An arginine on a loop, next to a hydrophobic patch of β-sheet, was the most distinctive residue of this site on the molybdopterin synthase sulfur carrier subunit from an unclassified euryarchaeote. The binder was an antibody Fv, numbered sequentially along each chain. All structures and binding effects here are model predictions, not experimental findings.

Target sequence: MRVTVRLMGPYKRAAGIDGDVALDVREPTLGGVLEALAERFPEAGRKLRRSRGKIDPAVWVVLNDAVLRGATPAHAVKDGDRIAFVPIVGGGLR

Starting Fv: VH: EVQLVQSGAEVKKPGASVKVSCKASGYTFTSYIIYWVRQAPGQGLEWIGEILPVISATNFNEKFKSRATLTVDTSTSTAYLELSSLRSEDTAVYYCARDGGDTYWGQGTLVTVSS VL: DIQMTQSPSSLSASVGDRVTITCKASQNIDNYLAWFQQKPGKAPKGLIRSASTLESGVPSRFSGSGSGTDFTLTISSLQPEDFATYYCQQSGGTSMTFGQGTKVEIK

Here is the predicted structure of the unmutated complex.
């Protein structure tokens, strides 16, 4: 399945991209999206994750223009979804 | 210092709409969620929804989703709540607040809905 | 929605007392819990975020503990300025919800 990802701030710089990126995702979850990101952009993938595969609490996850509170790697995604990873000061819910 | 300054009190009739503003200063406006909470007289706090200004992404309490609109104007560092189809039970003080790190609150805006 | 139940609804205490307020979530919210203080006619003020992290400028007599479903706000030695209503707030679900509040009164 295919999704569109927007990286912002330090994640955008780490990936070296100038816009949205399309990714082929094997597992239809946020975890699958993060795995595909890490394969293509290893440094950005490392910055987006904490140990044990958890999403960095210093990032907001936005799915199809909606803030996704409580986002976990198990959260479902579908073909054509748009995901944004947005850094925020203080790490959001930390 | 971080400040959230809200627009003044409003008196509305049932069926009307109200738009409350929340002007932010003292921090990078686009980097923090703004959320909205209301408090009816003598009652507790009720979350309405939130907006992430950098991309205008929103999330709503389902109770309000059909009547509430959240917007931002990043050029003036201002967030807006618009609530339509007002009823008397919408009489409350409406607050904006910044999420992400330390929490800051606006001073509140009293909206009174009466016939 | 995740329901938040505070206990007690109100309490009377003296300056210097240790005060404990509890908050119970209807579902696991990990550590996504905040505590707020509100005085009459004023906006709420943040005290604790992420269950146990003190916000800047908050006196060290305030502390938070717990994870999952059971959370506690403690005031180790109550001061005159601490008489207020306290709310917990969860942000671990798809929406935010507040507890109903705990009013802390003199005596």

In the starting model, that arginine, target R69, formed salt bridges with heavy-chain E50 and D99. Heavy-chain I33, L52, V54, I55 and A57 covered the patch around target M8, W60, V62, V67 and V86.

## Mutant 1: heavy-chain S31M/A57N

In CDR-H1, S31 rested on target V89, while A57 in CDR-H2 lay against target V62, D65 and A66. Adding S31M/A57N was predicted to make binding far weaker. The complex could not be modelled with confidence, and neither mutation could be singled out.

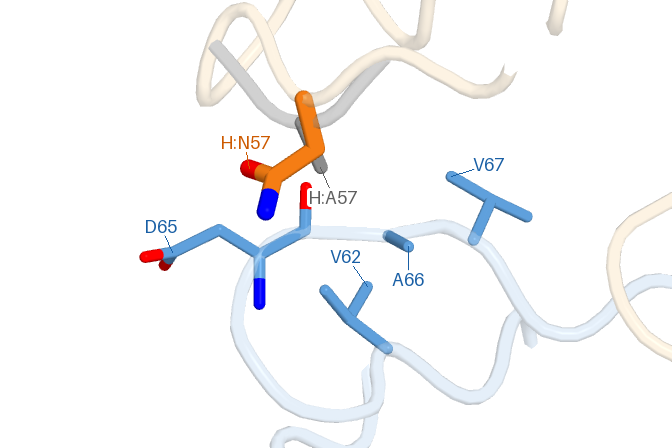
Heavy-chain A57N, with the old side chain gray, the new one orange, and target V62, D65, A66 and V67 blue. Here and below, any dashes link polar atoms that lie close in one sampled model; the description keeps to bonds found in a majority of the models.

## Mutant 2: heavy-chain Y32I/A57N

A57N came again, now with a mutation of Y32, another CDR-H1 neighbour of target V89. With Y32I/A57N, the Fv appeared to bind less tightly in the model. Again no reliable pose emerged. The shared asparagine may have been too large or polar for the alanine's niche, but it was never tested alone.

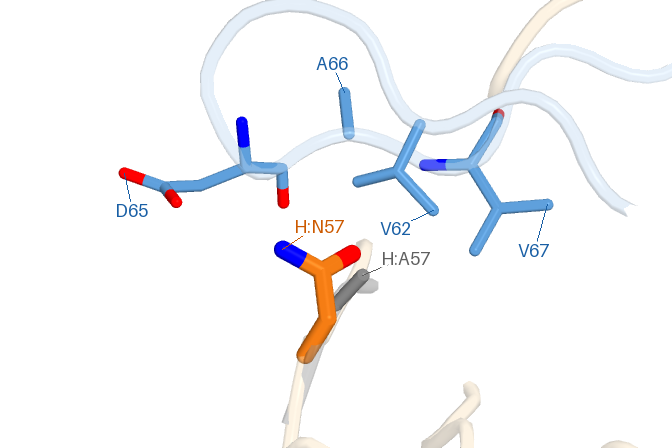
Heavy-chain A57N beside target V62, D65, A66 and V67.

## Mutant 3: heavy-chain G100N

G100 in CDR-H3 only grazed target V89 and G92. G100N was a predicted improvement and became the current lead. The asparagine lay against target I88, and heavy-chain Y32 picked up target G90. A side chain here probably gave CDR-H3 some purchase on the target's C-terminal tail.

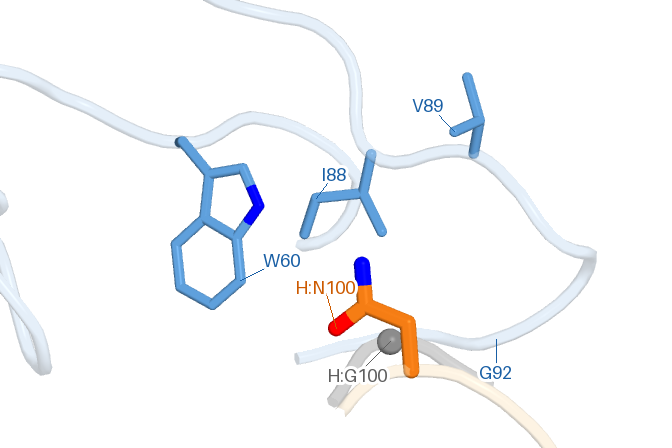
Heavy-chain G100N with target W60, I88, V89 and G92.

## Mutant 4: heavy-chain D99L

D99 in CDR-H3 supplied one of the salt bridges to target R69. With D99L, the computed affinity fell. The leucine merely brushed target L93, and light-chain M96 lost contact with R69. A new backbone hydrogen bond between heavy-chain G101 and target G91 apparently did not repay the lost charge pair.

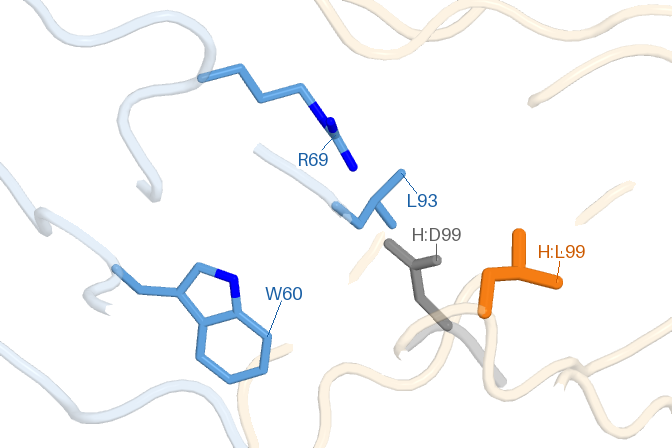
Heavy-chain D99L with target W60, R69 and L93.

## Mutant 5: heavy-chain D99L/light-chain G92L

The same salt-bridging aspartate was replaced, this time along with G92 in CDR-L3, which scarcely reached target G70. D99L/G92L yielded a binder predicted to grip more firmly than the current lead, and both mutations were carried forward with G100N.

Light-chain L92 packed against target G70, and heavy-chain L99 made a backbone hydrogen bond to target R94. Elsewhere in the heavy chain, S31 and Y32 gained hydrogen bonds to target W60 and V89 respectively, and L52 reached target V67, although Y32, E50 and A57 each lost some packing. Since D99L alone had hurt, G92L made the difference in this background, perhaps by seating CDR-L3 against the arginine's loop.

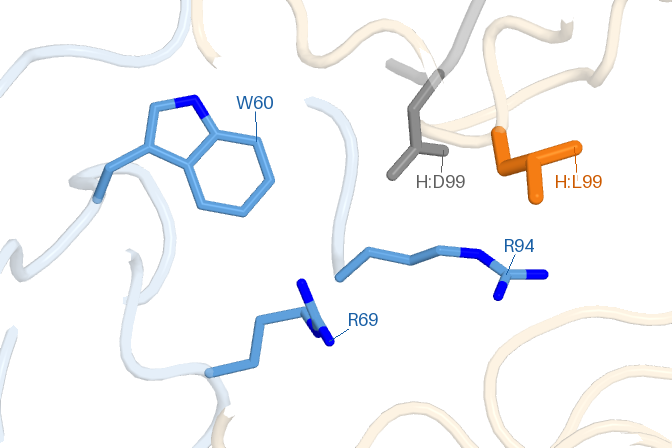
Heavy-chain D99L with target W60, R69 and R94.

## Mutant 6: heavy-chain S31F/N59W

S31 now touched target V89 and bonded through its backbone to target W60, while N59 in CDR-H2 hydrogen-bonded to the backbone of target V67. With S31F/N59W, predicted binding weakened sharply. There was no trustworthy pose to inspect, and either aromatic ring might have crowded the interface.

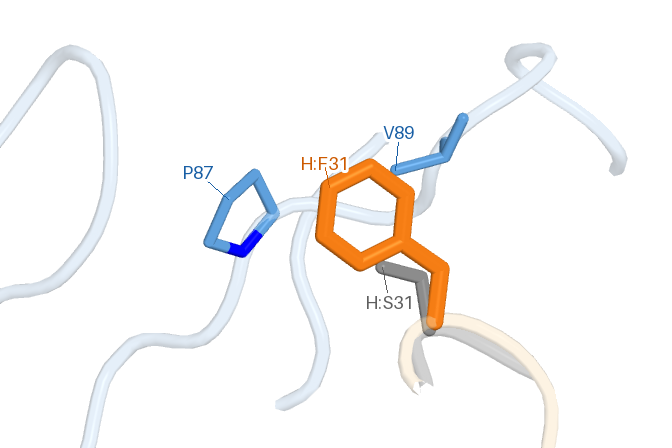
Heavy-chain S31F, laid onto the earlier design's pose, near target P87 and V89.

## Mutant 7: heavy-chain N59E

Here only N59, the amide bonded to the target V67 backbone, was changed. Adding N59E was expected to make binding far weaker. The model found no convincing placement. Glutamate is longer, charged and normally unable to donate a hydrogen bond, so it probably could not stand in for the amide.

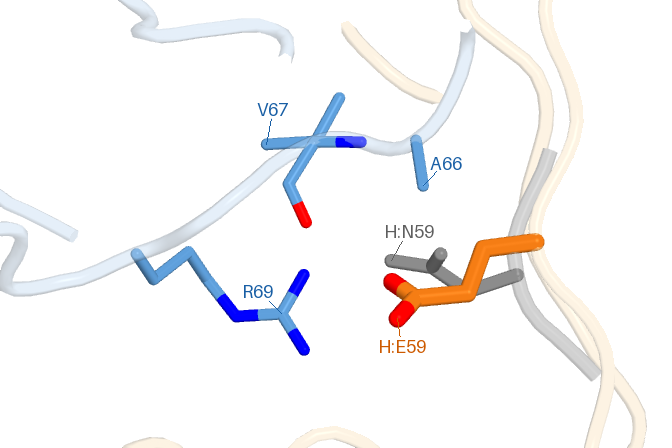
Heavy-chain N59E, laid onto the earlier design's pose, near target A66, V67 and R69.

## Mutant 8: heavy-chain S31D

This mutation put a charge in place of the serine that met target W60 and V89. With S31D, the modelled Fv appeared to bind about as tightly, and the current lead kept its serine. Aspartate retained the V89 contact without the bond to W60, suggesting that this bond was dispensable.

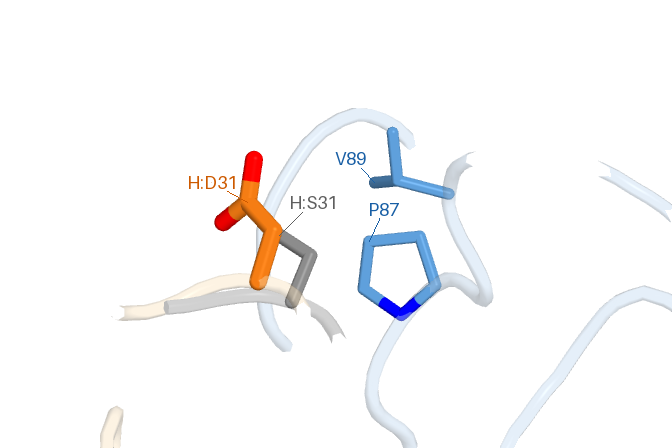
Heavy-chain S31D beside target P87 and V89.

## Mutant 9: heavy-chain T28Q/light-chain G93D

T28 in CDR-H1 just skimmed target V89, whereas G93 in CDR-L3 shared a backbone-to-backbone hydrogen bond with target R69. T28Q/G93D was predicted to be a major setback. Both new residues kept the old contacts, which therefore did not explain the loss.

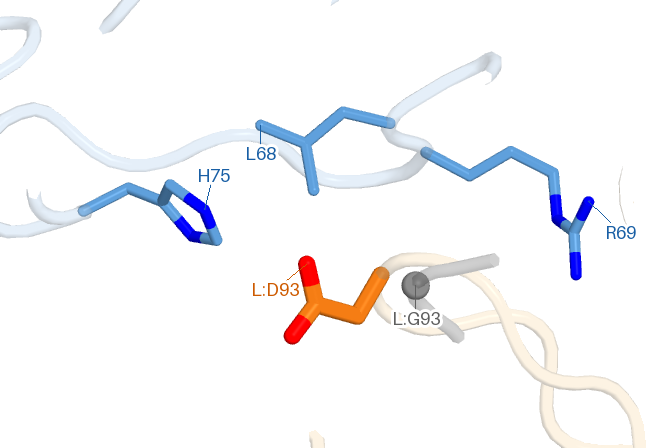
Light-chain G93D with target L68, R69 and H75.

## Mutant 10: heavy-chain E50W/light-chain T94N

E50 in CDR-H2 held the remaining salt bridge to target R69, and T94 in CDR-L3 leaned on target L68. With E50W/T94N, the computed affinity fell steeply. No dependable pose resulted. Trading the arginine's counter-charge for a bulky ring was a plausible cause, though the two mutations were not separated.

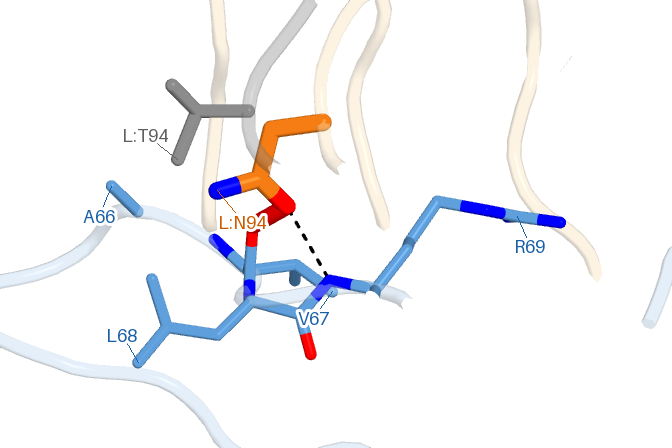
Light-chain T94N with target A66, V67, L68 and R69.

## Mutant 11: heavy-chain N59M

A flexible, nonpolar side chain replaced the amide bonded to target V67. N59M yielded a binder expected to grip far less firmly than the current lead. Methionine made only glancing contact with target A66, apparently a poor exchange for the hydrogen bond.

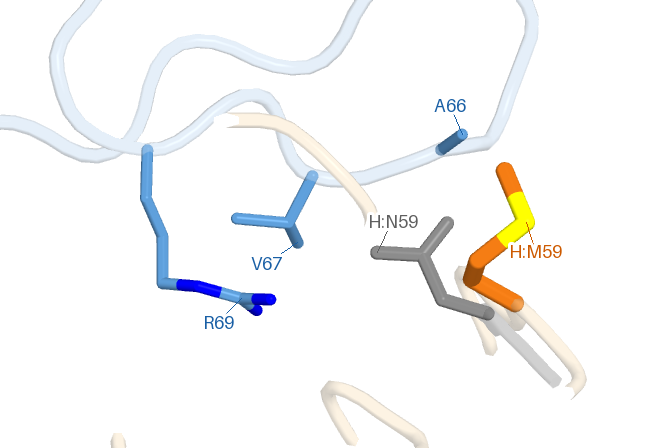
Heavy-chain N59M beside target A66, V67 and R69.

## Mutant 12: heavy-chain N59W

Tryptophan again replaced the asparagine facing target V67, now without S31F. With N59W, modelled binding weakened greatly. The pose was again uncertain, and this mutation alone could have accounted for mutant 6. Acidic, aliphatic and aromatic replacements had all lost, pointing to a need for the short amide's hydrogen bond.

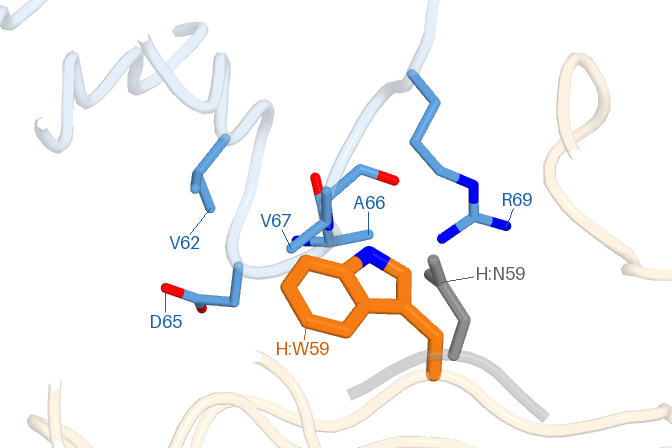
Heavy-chain N59W, laid onto the earlier design's pose, among target V62, D65, A66, V67 and R69.

## Mutant 13: heavy-chain L99F

In the current lead, L99 bonded to target R94 through its backbone. Adding L99F was predicted to make little difference to binding, so leucine stayed. Phenylalanine found no consistent partner on the target, suggesting that the position contributed little in this background.

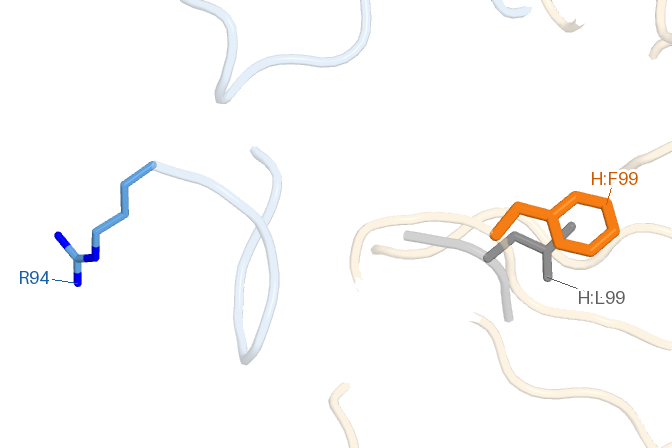
Heavy-chain L99F with target R94.

## Mutant 14: light-chain G93E

G93, the backbone partner of target R69, was now mutated alone. G93E was, by prediction, a severe setback. The backbone bond survived and a second bond to R69 formed, but light-chain T94 came away from target L68. The loop may have needed glycine's small size or conformational freedom.

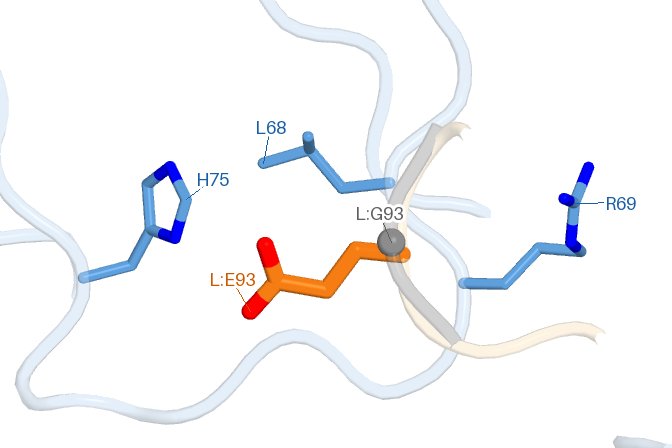
Light-chain G93E with target L68, R69 and H75.

## Mutant 15: heavy-chain N100G

This mutation restored the original glycine in place of N100, which by now lay against target W60. With N100G, the computed affinity rose, and this became the current lead. Glycine hardly touched W60, but heavy-chain L99 now packed against that ring, and heavy-chain V54 and A57 regained target M8 and V62. Light-chain T94 lost target L68, so that contact seemed inessential. Once leucine occupied position 99, the formerly helpful asparagine had probably stood in its way.

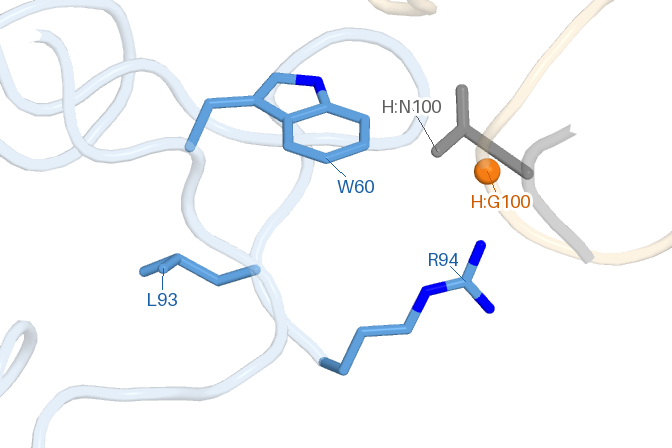
Heavy-chain N100G with target W60, L93 and R94.

## Mutant 16: light-chain G93Y

An uncharged ring replaced the glycine paired with the backbone of target R69. G93Y yielded a binder modelled to grip less firmly than the current lead. Tyrosine kept the bond and packed against target L68 and G70. R69 gained packing from light-chain S91 but lost it from heavy-chain L99 and light-chain Y32. Charge alone thus seemed unlikely to explain this position's intolerance, and any sizeable side chain may have disturbed the fit.

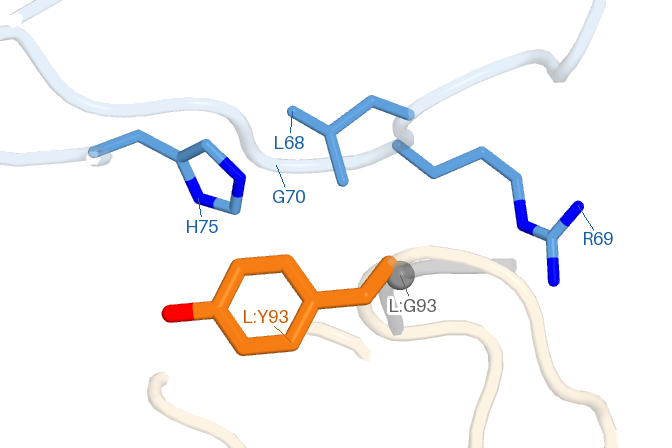
Light-chain G93Y with target L68, R69, G70 and H75.

## The final design and what the target wants

The best design was mutant 15, predicted to bind far better than the starting Fv while differing only by heavy-chain D99L and light-chain G92L.

Final Fv: VH: EVQLVQSGAEVKKPGASVKVSCKASGYTFTSYIIYWVRQAPGQGLEWIGEILPVISATNFNEKFKSRATLTVDTSTSTAYLELSSLRSEDTAVYYCARLGGDTYWGQGTLVTVSS VL: DIQMTQSPSSLSASVGDRVTITCKASQNIDNYLAWFQQKPGKAPKGLIRSASTLESGVPSRFSGSGSGTDFTLTISSLQPEDFATYYCQQSLGTSMTFGQGTKVEIK

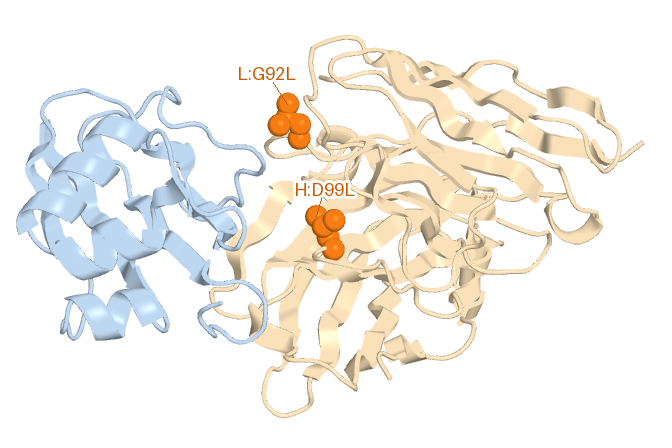
The final complex, with the target pale blue, the binder pale orange, and the side chains of heavy-chain D99L and light-chain G92L as orange spheres.

The predictions favored surrounding target R69 with an acid at heavy-chain 50, packing from heavy-chain L99 and light-chain Y32, and backbone hydrogen bonds from light-chain S91, G93 and S95. Leucine at light-chain 92 helped alongside heavy-chain L99, although it was not among the final contacts. Nonpolar heavy-chain I33, L52, V54, I55, A57 and L99 covered the patch around target W60, while heavy-chain T58 and N59 bonded to the backbone of target D65 and V67.

The models preferred asparagine at heavy-chain 59, glycine at light-chain 93 and, beside L99, glycine at heavy-chain 100. They tolerated heavy-chain S31D and L99F but disfavored D99L without its light-chain partner. On the weaker evidence of paired mutations, they also argued against enlarging heavy-chain A57 or giving up the charge of heavy-chain E50.